Mutating a minibinder against the Gag protein of Phytophthora palmivora

The target is the Gag protein of Phytophthora palmivora, with this sequence: MDRGEFPHLTDSQFVSVRKMVGIFGGDALRSLAAATPAEQVERIEAFGTYERGLIAHVQGLQTPWLR

The starting design is an 84-residue minibinder: MSAIIEKLEAFFREAIEEYGADEVEKNLDKFVEKVIEDLKEEVKEELGDELSEEEIEEEMEEIKDAIKGIMKEFINFYRILFKN

Every structure and every effect described here comes from a computational prediction, and none has been measured.

Is Ile70Met, in the binder's fourth helix, likely to strengthen binding?

Prediction: Yes, likely, and this mutant becomes the running best. Methionine lies against the target's Leu54 and His57, just as isoleucine does. The differences appear elsewhere: binder Ile4 reaches target Val58 and binder Ile5 reaches target Leu54 and Ile55, while binder Glu73 leaves target Tyr50. A flexible, unbranched side chain may let the first helix settle closer to this hydrophobic surface.

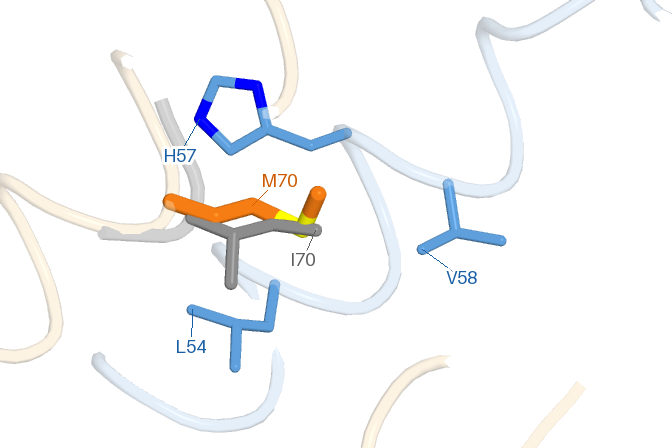
Ile70Met beside target Leu54, His57 and Val58, with the old side chain in gray, the new one in orange and the target's residues in blue. The close-ups each come from a single predicted structure, whose polar contacts are dashed; the discussion ignores those that don't recur across predictions.

What does Met1Tyr/Glu73Asn/Lys83Tyr do to the predicted strength of the complex?

Prediction: Weakens it, so we keep the running best. At the binder's N-terminus, Met1 only grazes target Ile55, whereas tyrosine meets target Ile23 and Leu54 and hydrogen-bonds to Glu51. In the fourth helix, Asn73 gives up glutamate's contacts with target Gly53 and Leu54 and its hydrogen bond to His57, bonding to the backbone of Tyr50 instead. Tyr83 loses lysine's faint contact with target Arg43. The first helix also sheds several contacts, but we cannot pin the loss on any one mutation.

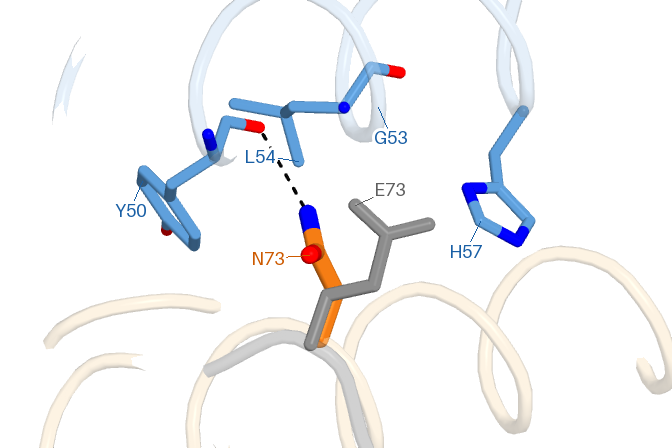
Glu73Asn with target Tyr50, Gly53, Leu54 and His57.

True or false: with Met1Ile alone, the binder is no longer expected to bind as well as the running best.

Prediction: True, it binds less well, and Met1 stays. Isoleucine rests against target Ile55 and Val58, more contact than methionine makes, but binder Ile4 loses its own hold on Val58. The terminal residue may simply be displacing a neighbour, so an added contact need not be a net gain.

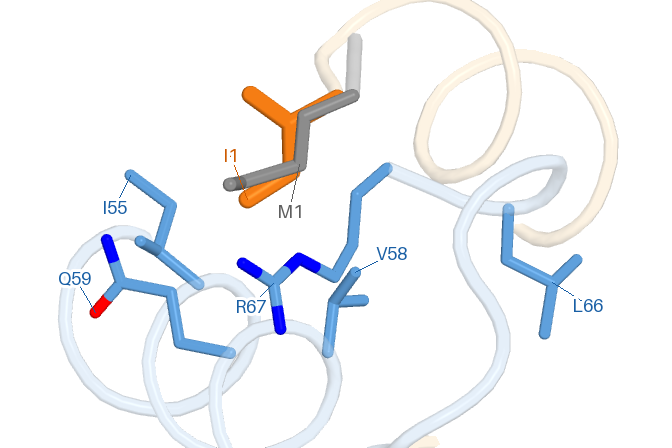
Met1Ile near target Ile55, Val58 and Leu66.

How would you characterise the modelled impact of Glu9Pro on the bound state?

Prediction: The bound state is destabilised, and the mutation is dropped. From the first helix, Glu9 lies along target Ile23 and Leu54 and hydrogen-bonds to Tyr50. Proline merely brushes Ile23 and Tyr50, and its side chain cannot make that bond. Lacking a backbone NH, it may also disturb the helix: binder Ile4 and Ile5 lose contacts, although Met1 and Ser2 find new ones.

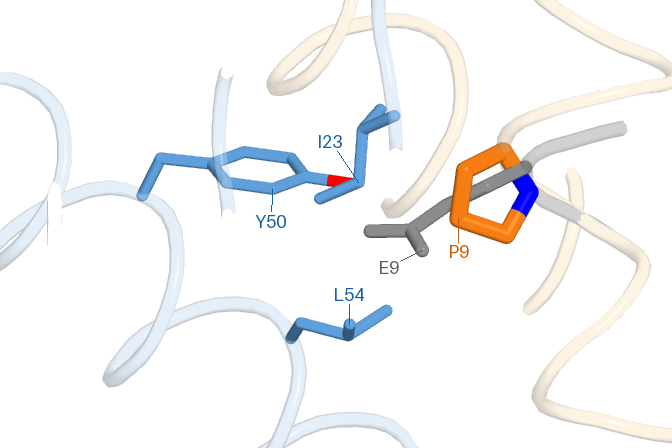
Glu9Pro with target Ile23, Tyr50 and Leu54.

Say we engineered Leu81Glu into the binder. Gain, loss, or no real change in predicted binding?

Prediction: Loss, so leucine remains. Near the end of the fourth helix, Leu81 nestles among target Phe24, Ala28 and Leu32, while its backbone hydrogen-bonds to Ser31 and Arg43. Glutamate keeps the bond to Ser31 and forms a salt bridge with Arg43, but forfeits the hydrophobic contacts, and binder Ile80 comes off target Ala46. The salt bridge apparently cannot pay for vacating that nonpolar pocket.

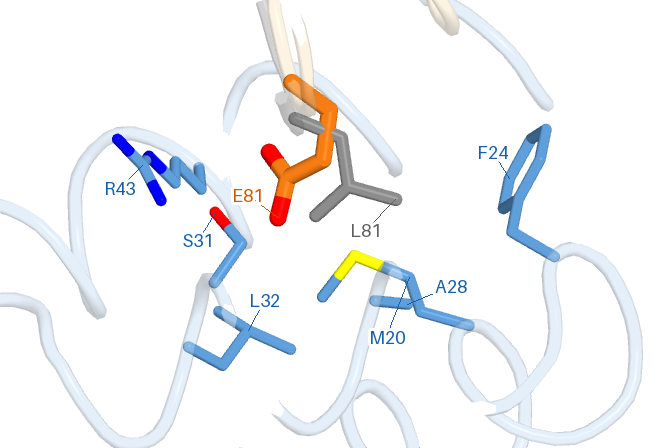
Leu81Glu among target Phe24, Ala28, Ser31, Leu32 and Arg43.

Is Leu47Trp, in the third helix, likely to strengthen binding?

Prediction: No, probably neutral, and the running best stands. Leucine and tryptophan both lean on target Trp65, near the target's C-terminus. The larger ring finds no further partner, which may be why its extra surface earns nothing.

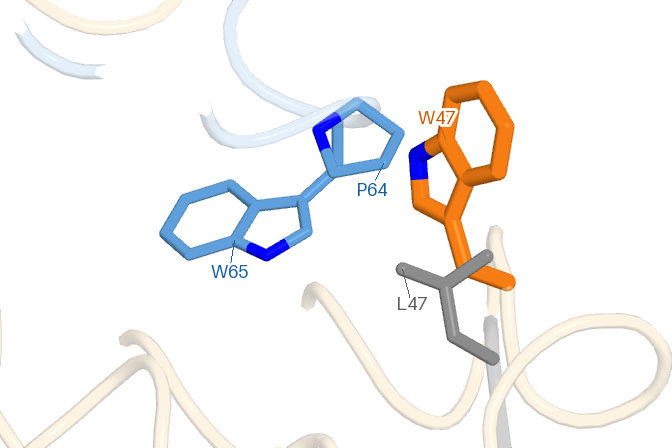
Leu47Trp next to target Pro64 and Trp65.

What does Leu39Pro/Glu59Leu/Glu73Gln do to the computed strength of the complex?

Prediction: Weakens it, and none of the three is kept. Position 39 makes no consistent contact with the target before or after, though a proline could strain the third helix. In the fourth helix, Glu59 touches and hydrogen-bonds to target Trp65, while leucine only skims Trp65 and Leu66. Gln73 retains target Gly53 and the hydrogen bond to His57 but loses Leu54, and binder Ile4 and Ile5 lose contacts too. The proline and the missing bond to Trp65 are both plausible causes, and this mutant cannot separate them.

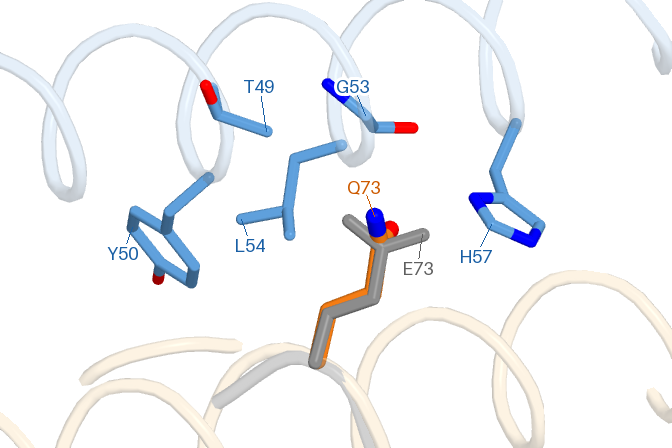
Glu73Gln with target Tyr50, Gly53, Leu54 and His57.

True or false: with Leu47Met, the binder is no longer expected to bind as well as the running best.

Prediction: False; it binds about as well, and we stay with leucine. Methionine keeps the contact with target Trp65. Three different hydrophobic side chains have now fared alike here, suggesting that this position is undemanding about shape.

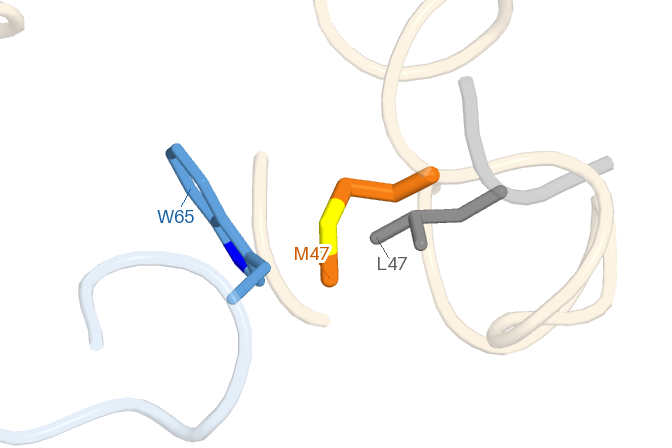
Leu47Met beside target Trp65.

How would you characterise the modelled impact of Glu59Asp on the bound state?

Prediction: The bound state is stabilised, and this mutant is the new running best. Aspartate preserves both the contact and the hydrogen bond with target Trp65, and adds a contact with Thr63. Elsewhere, binder Phe74 gains target Ile23 and binder Ile4 loses target Val58. The same carboxylate on a shorter side chain may fit this spot more closely, with less flexibility to surrender on binding.

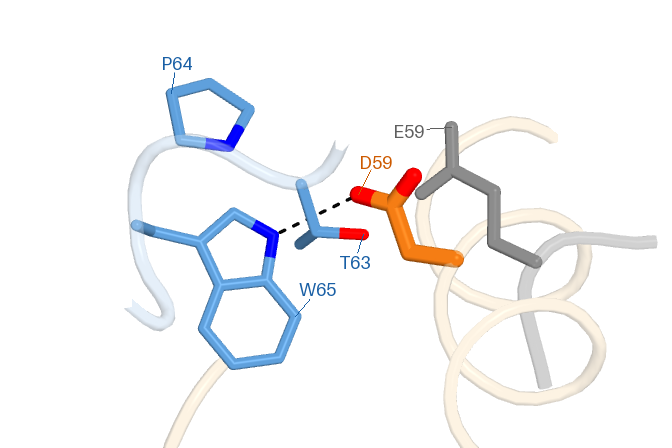
Glu59Asp with target Thr63, Pro64 and Trp65.

Say we engineered Phe82Trp into the binder. Gain, loss, or no real change in predicted binding?

Prediction: Loss, and Phe82 is retained. At the tip of the fourth helix, phenylalanine covers target Phe24, Asp27, Ala28 and Ser31. Tryptophan keeps all but Ser31, and next door binder Leu81 loses target Leu32. The bulkier ring probably nudges the end of the helix out of its seat.

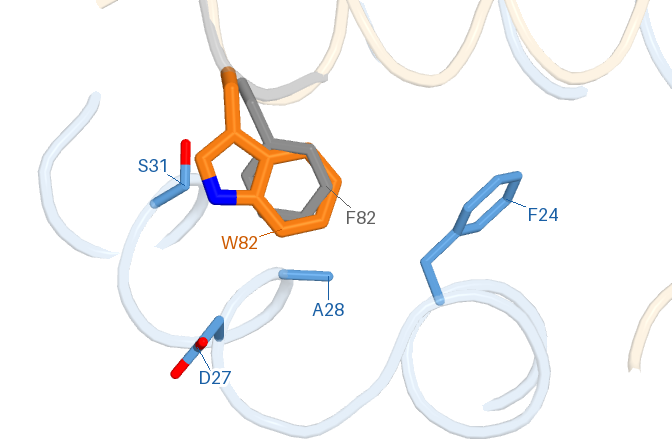
Phe82Trp against target Phe24, Asp27, Ala28 and Ser31.

Is Ile4Gly/Ile5Thr/Leu39Ala likely to strengthen binding?

Prediction: No, it probably weakens it, so the running best is unchanged. In that design, binder Ile4 touches target Trp65 and Leu66, and binder Leu39 also touches Trp65. Glycine and alanine lose these contacts, while Thr5, like isoleucine, only grazes target Leu54 and Val58. Binder Asp59 lets go of Trp65 as well, hydrogen bond included, though Ile63 now reaches it. Together the mutations seem to dismantle much of the cradle around that tryptophan, and glycine may also loosen the first helix.

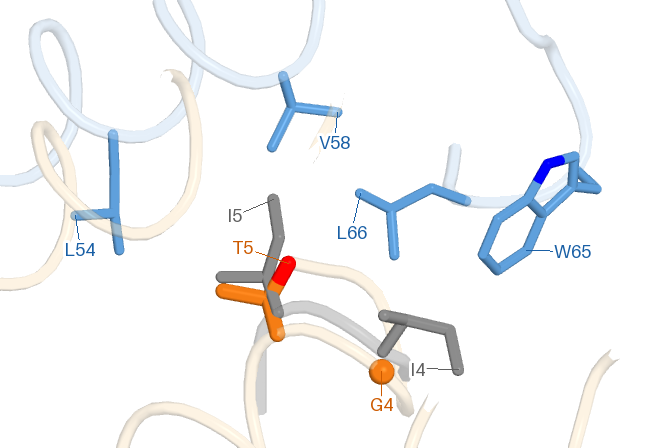
Ile4Gly and Ile5Thr with target Leu54, Val58, Trp65 and Leu66.

What does Ala66Leu do to the predicted strength of the complex?

Prediction: Weakens it greatly, and the mutant is discarded. Ala66 sits midway along the fourth helix, against target His57. Leucine keeps that contact and adds target Leu61, which looks attractive, while binder Met1 loses target Glu51 and binder Phe74 loses target Ile23. These changes hardly explain so large a drop. One inference is that the helices approach too closely here to accommodate a bulky side chain.

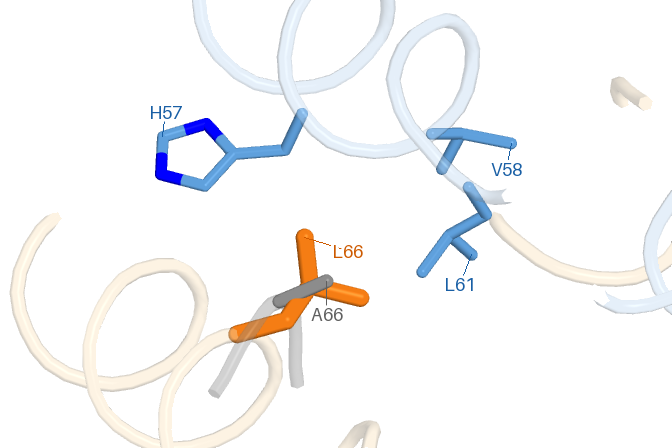
Ala66Leu beside target His57, Val58 and Leu61.

True or false: with Glu73Asp, the binder is no longer expected to bind as well as the running best.

Prediction: False; it binds about as well, and Glu73 stays. In the current model, glutamate rests on target Tyr50 and Leu54. Aspartate keeps Tyr50, loses Leu54 and hydrogen-bonds to His57, which the backbone of binder Gly69 now does too. Binder Glu9 also loses target Leu54, and the polar gains and nonpolar losses may roughly cancel.

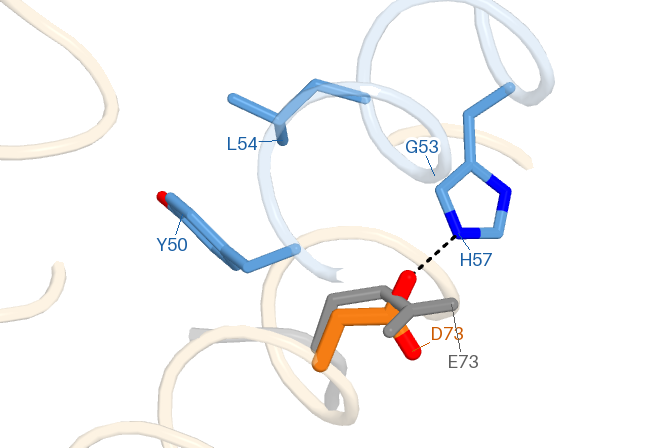
Glu73Asp with target Tyr50, Gly53, Leu54 and His57.

How would you characterise the modelled impact of Ile4Ala/Ile63Val/Ile67Val on the bound state?

Prediction: The bound state is stabilised, and all three mutations enter the running best. Ala4 still touches target Trp65 and Leu66, which glycine in the earlier mutant did not. In the fourth helix, Val63 keeps target Thr63 and Leu66 but releases Leu61, now contacted by binder Glu62. Position 67 has no regular target contact in either form, and binder Glu73 gains a contact with target His57. Each mutation trims a side chain while keeping it nonpolar, perhaps letting the target's C-terminal segment sit more snugly, but the credit belongs to the set.

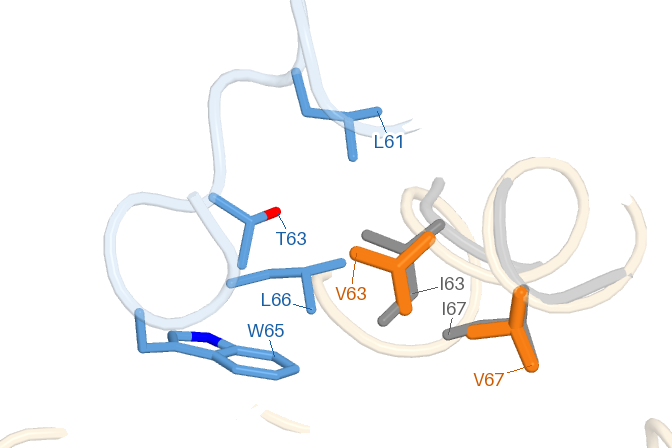
Ile63Val and Ile67Val near target Leu61, Thr63, Trp65 and Leu66.

Say we engineered Glu73Asp into this new running best. Gain, loss, or no real change in predicted binding?

Prediction: No real change, so glutamate is kept. Here Glu73 touches target Tyr50, Gly53 and His57 and hydrogen-bonds to His57. Aspartate makes fewer contacts but holds on to Tyr50 and that hydrogen bond. In both backgrounds, then, either acidic side chain seems to serve.

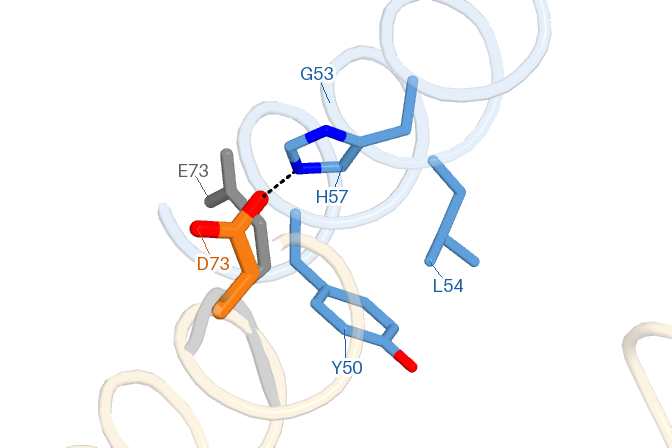
Glu73Asp in the updated binder, with target Tyr50, Gly53, Leu54 and His57.

Is Phe77His likely to strengthen binding?

Prediction: No, it probably weakens it severely, and Phe77 stays. From the fourth helix, phenylalanine fills a pocket lined by target Met20, Phe24, Ala46, Phe47 and Tyr50. Histidine touches the very same residues, so the identity of the partners does not explain the result. Its smaller, polar ring probably fills the pocket less well and pays to shed water without gaining a hydrogen bond. Binder Asp59, Glu73 and Leu81 also lose contacts, though a few others appear.

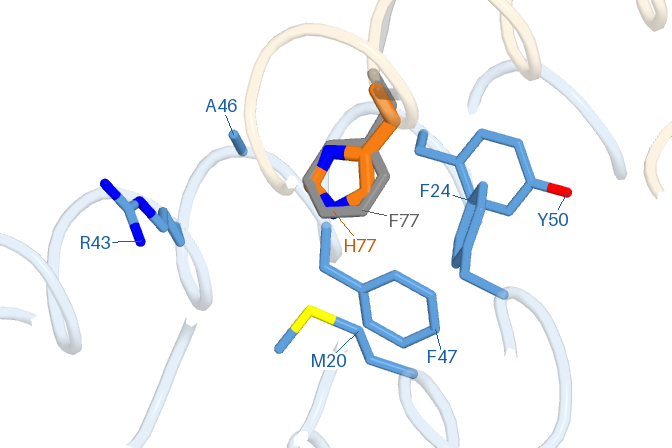
Phe77His among target Met20, Phe24, Ala46, Phe47 and Tyr50.

What does Phe12Ser do to the computed strength of the complex?

Prediction: Nothing notable, and the mutation is not adopted. Neither residue at this position in the first helix engages the target, and the only contact lost is between binder Leu39 and target Trp65. Removing a large hydrophobic side chain could still affect the binder's own stability, which this outcome does not address.

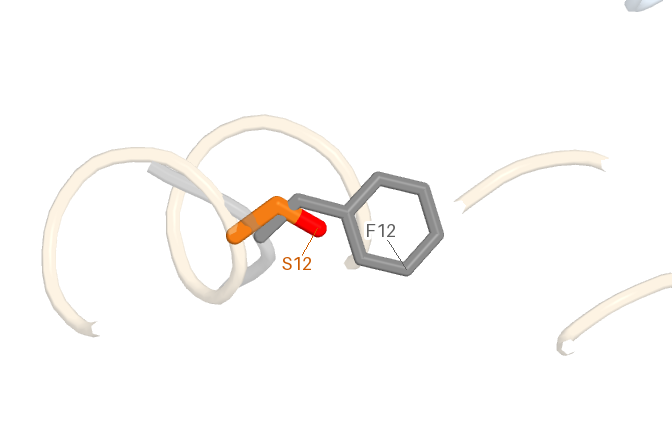
Phe12Ser, with no target residue close enough to be drawn.

True or false: with Glu9Met, the binder is no longer expected to bind as well as the running best.

Prediction: True, it binds less well, and Glu9 remains. Methionine still touches target Ile23 but loses Leu54 and the hydrogen bond to Tyr50, and binder Phe82 comes away from target Phe24. Unlike proline, methionine is comfortable in a helix. Since both fare worse, the likely common cause is the loss of glutamate's own interactions, especially the bond to Tyr50.

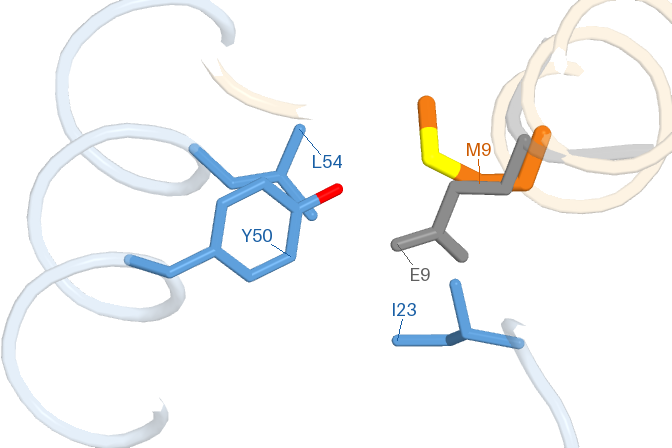
Glu9Met with target Ile23, Tyr50 and Leu54.

The best design overall is therefore Ile4Ala/Glu59Asp/Ile63Val/Ile67Val/Ile70Met, which has a confidently modelled interface and is predicted to bind far better than the starting design.

Its sequence is: MSAAIEKLEAFFREAIEEYGADEVEKNLDKFVEKVIEDLKEEVKEELGDELSEEEIEEDMEEVKDAVKGMMKEFINFYRILFKN

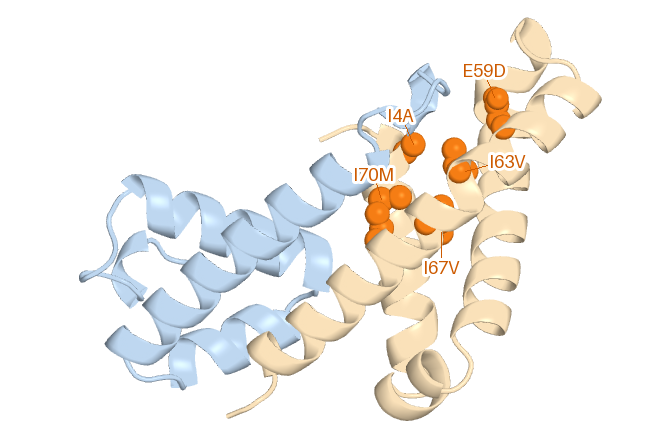
The final complex, with the target in pale blue, the binder in pale orange and the side chains that differ from the start as orange spheres.

So what does this target want from a binder? The predictions favour a long helix, here the fourth, anchored by hydrophobic side chains: Phe77 in the pocket between target Met20, Phe24, Ala46, Phe47 and Tyr50, Leu81 against target Ala28 and Leu32, and Phe82 beside it. Binder Phe74 and Tyr78 also cover target Phe24, though neither was varied. Further back along the helix, the models prefer a flexible methionine at 70, over target Leu54, His57 and Val58, and a small alanine at 66.

Around target Trp65 and Leu66, the predictions favour a nonpolar cradle of modest side chains, with Ala4, Val63 and Val67 succeeding as a group and position 47 accepting leucine, methionine or tryptophan. They also favour carboxylates that can hydrogen-bond to the target's aromatic residues: Glu9 to Tyr50, Asp59 to Trp65, and either glutamate or aspartate at 73 to His57.

Above all, the predictions argue against a polar ring at binder position 77 and extra bulk at 66. They also disfavour a charge at 81, a larger ring at 82, isoleucine at 1, and giving up the hydrogen bond at 9.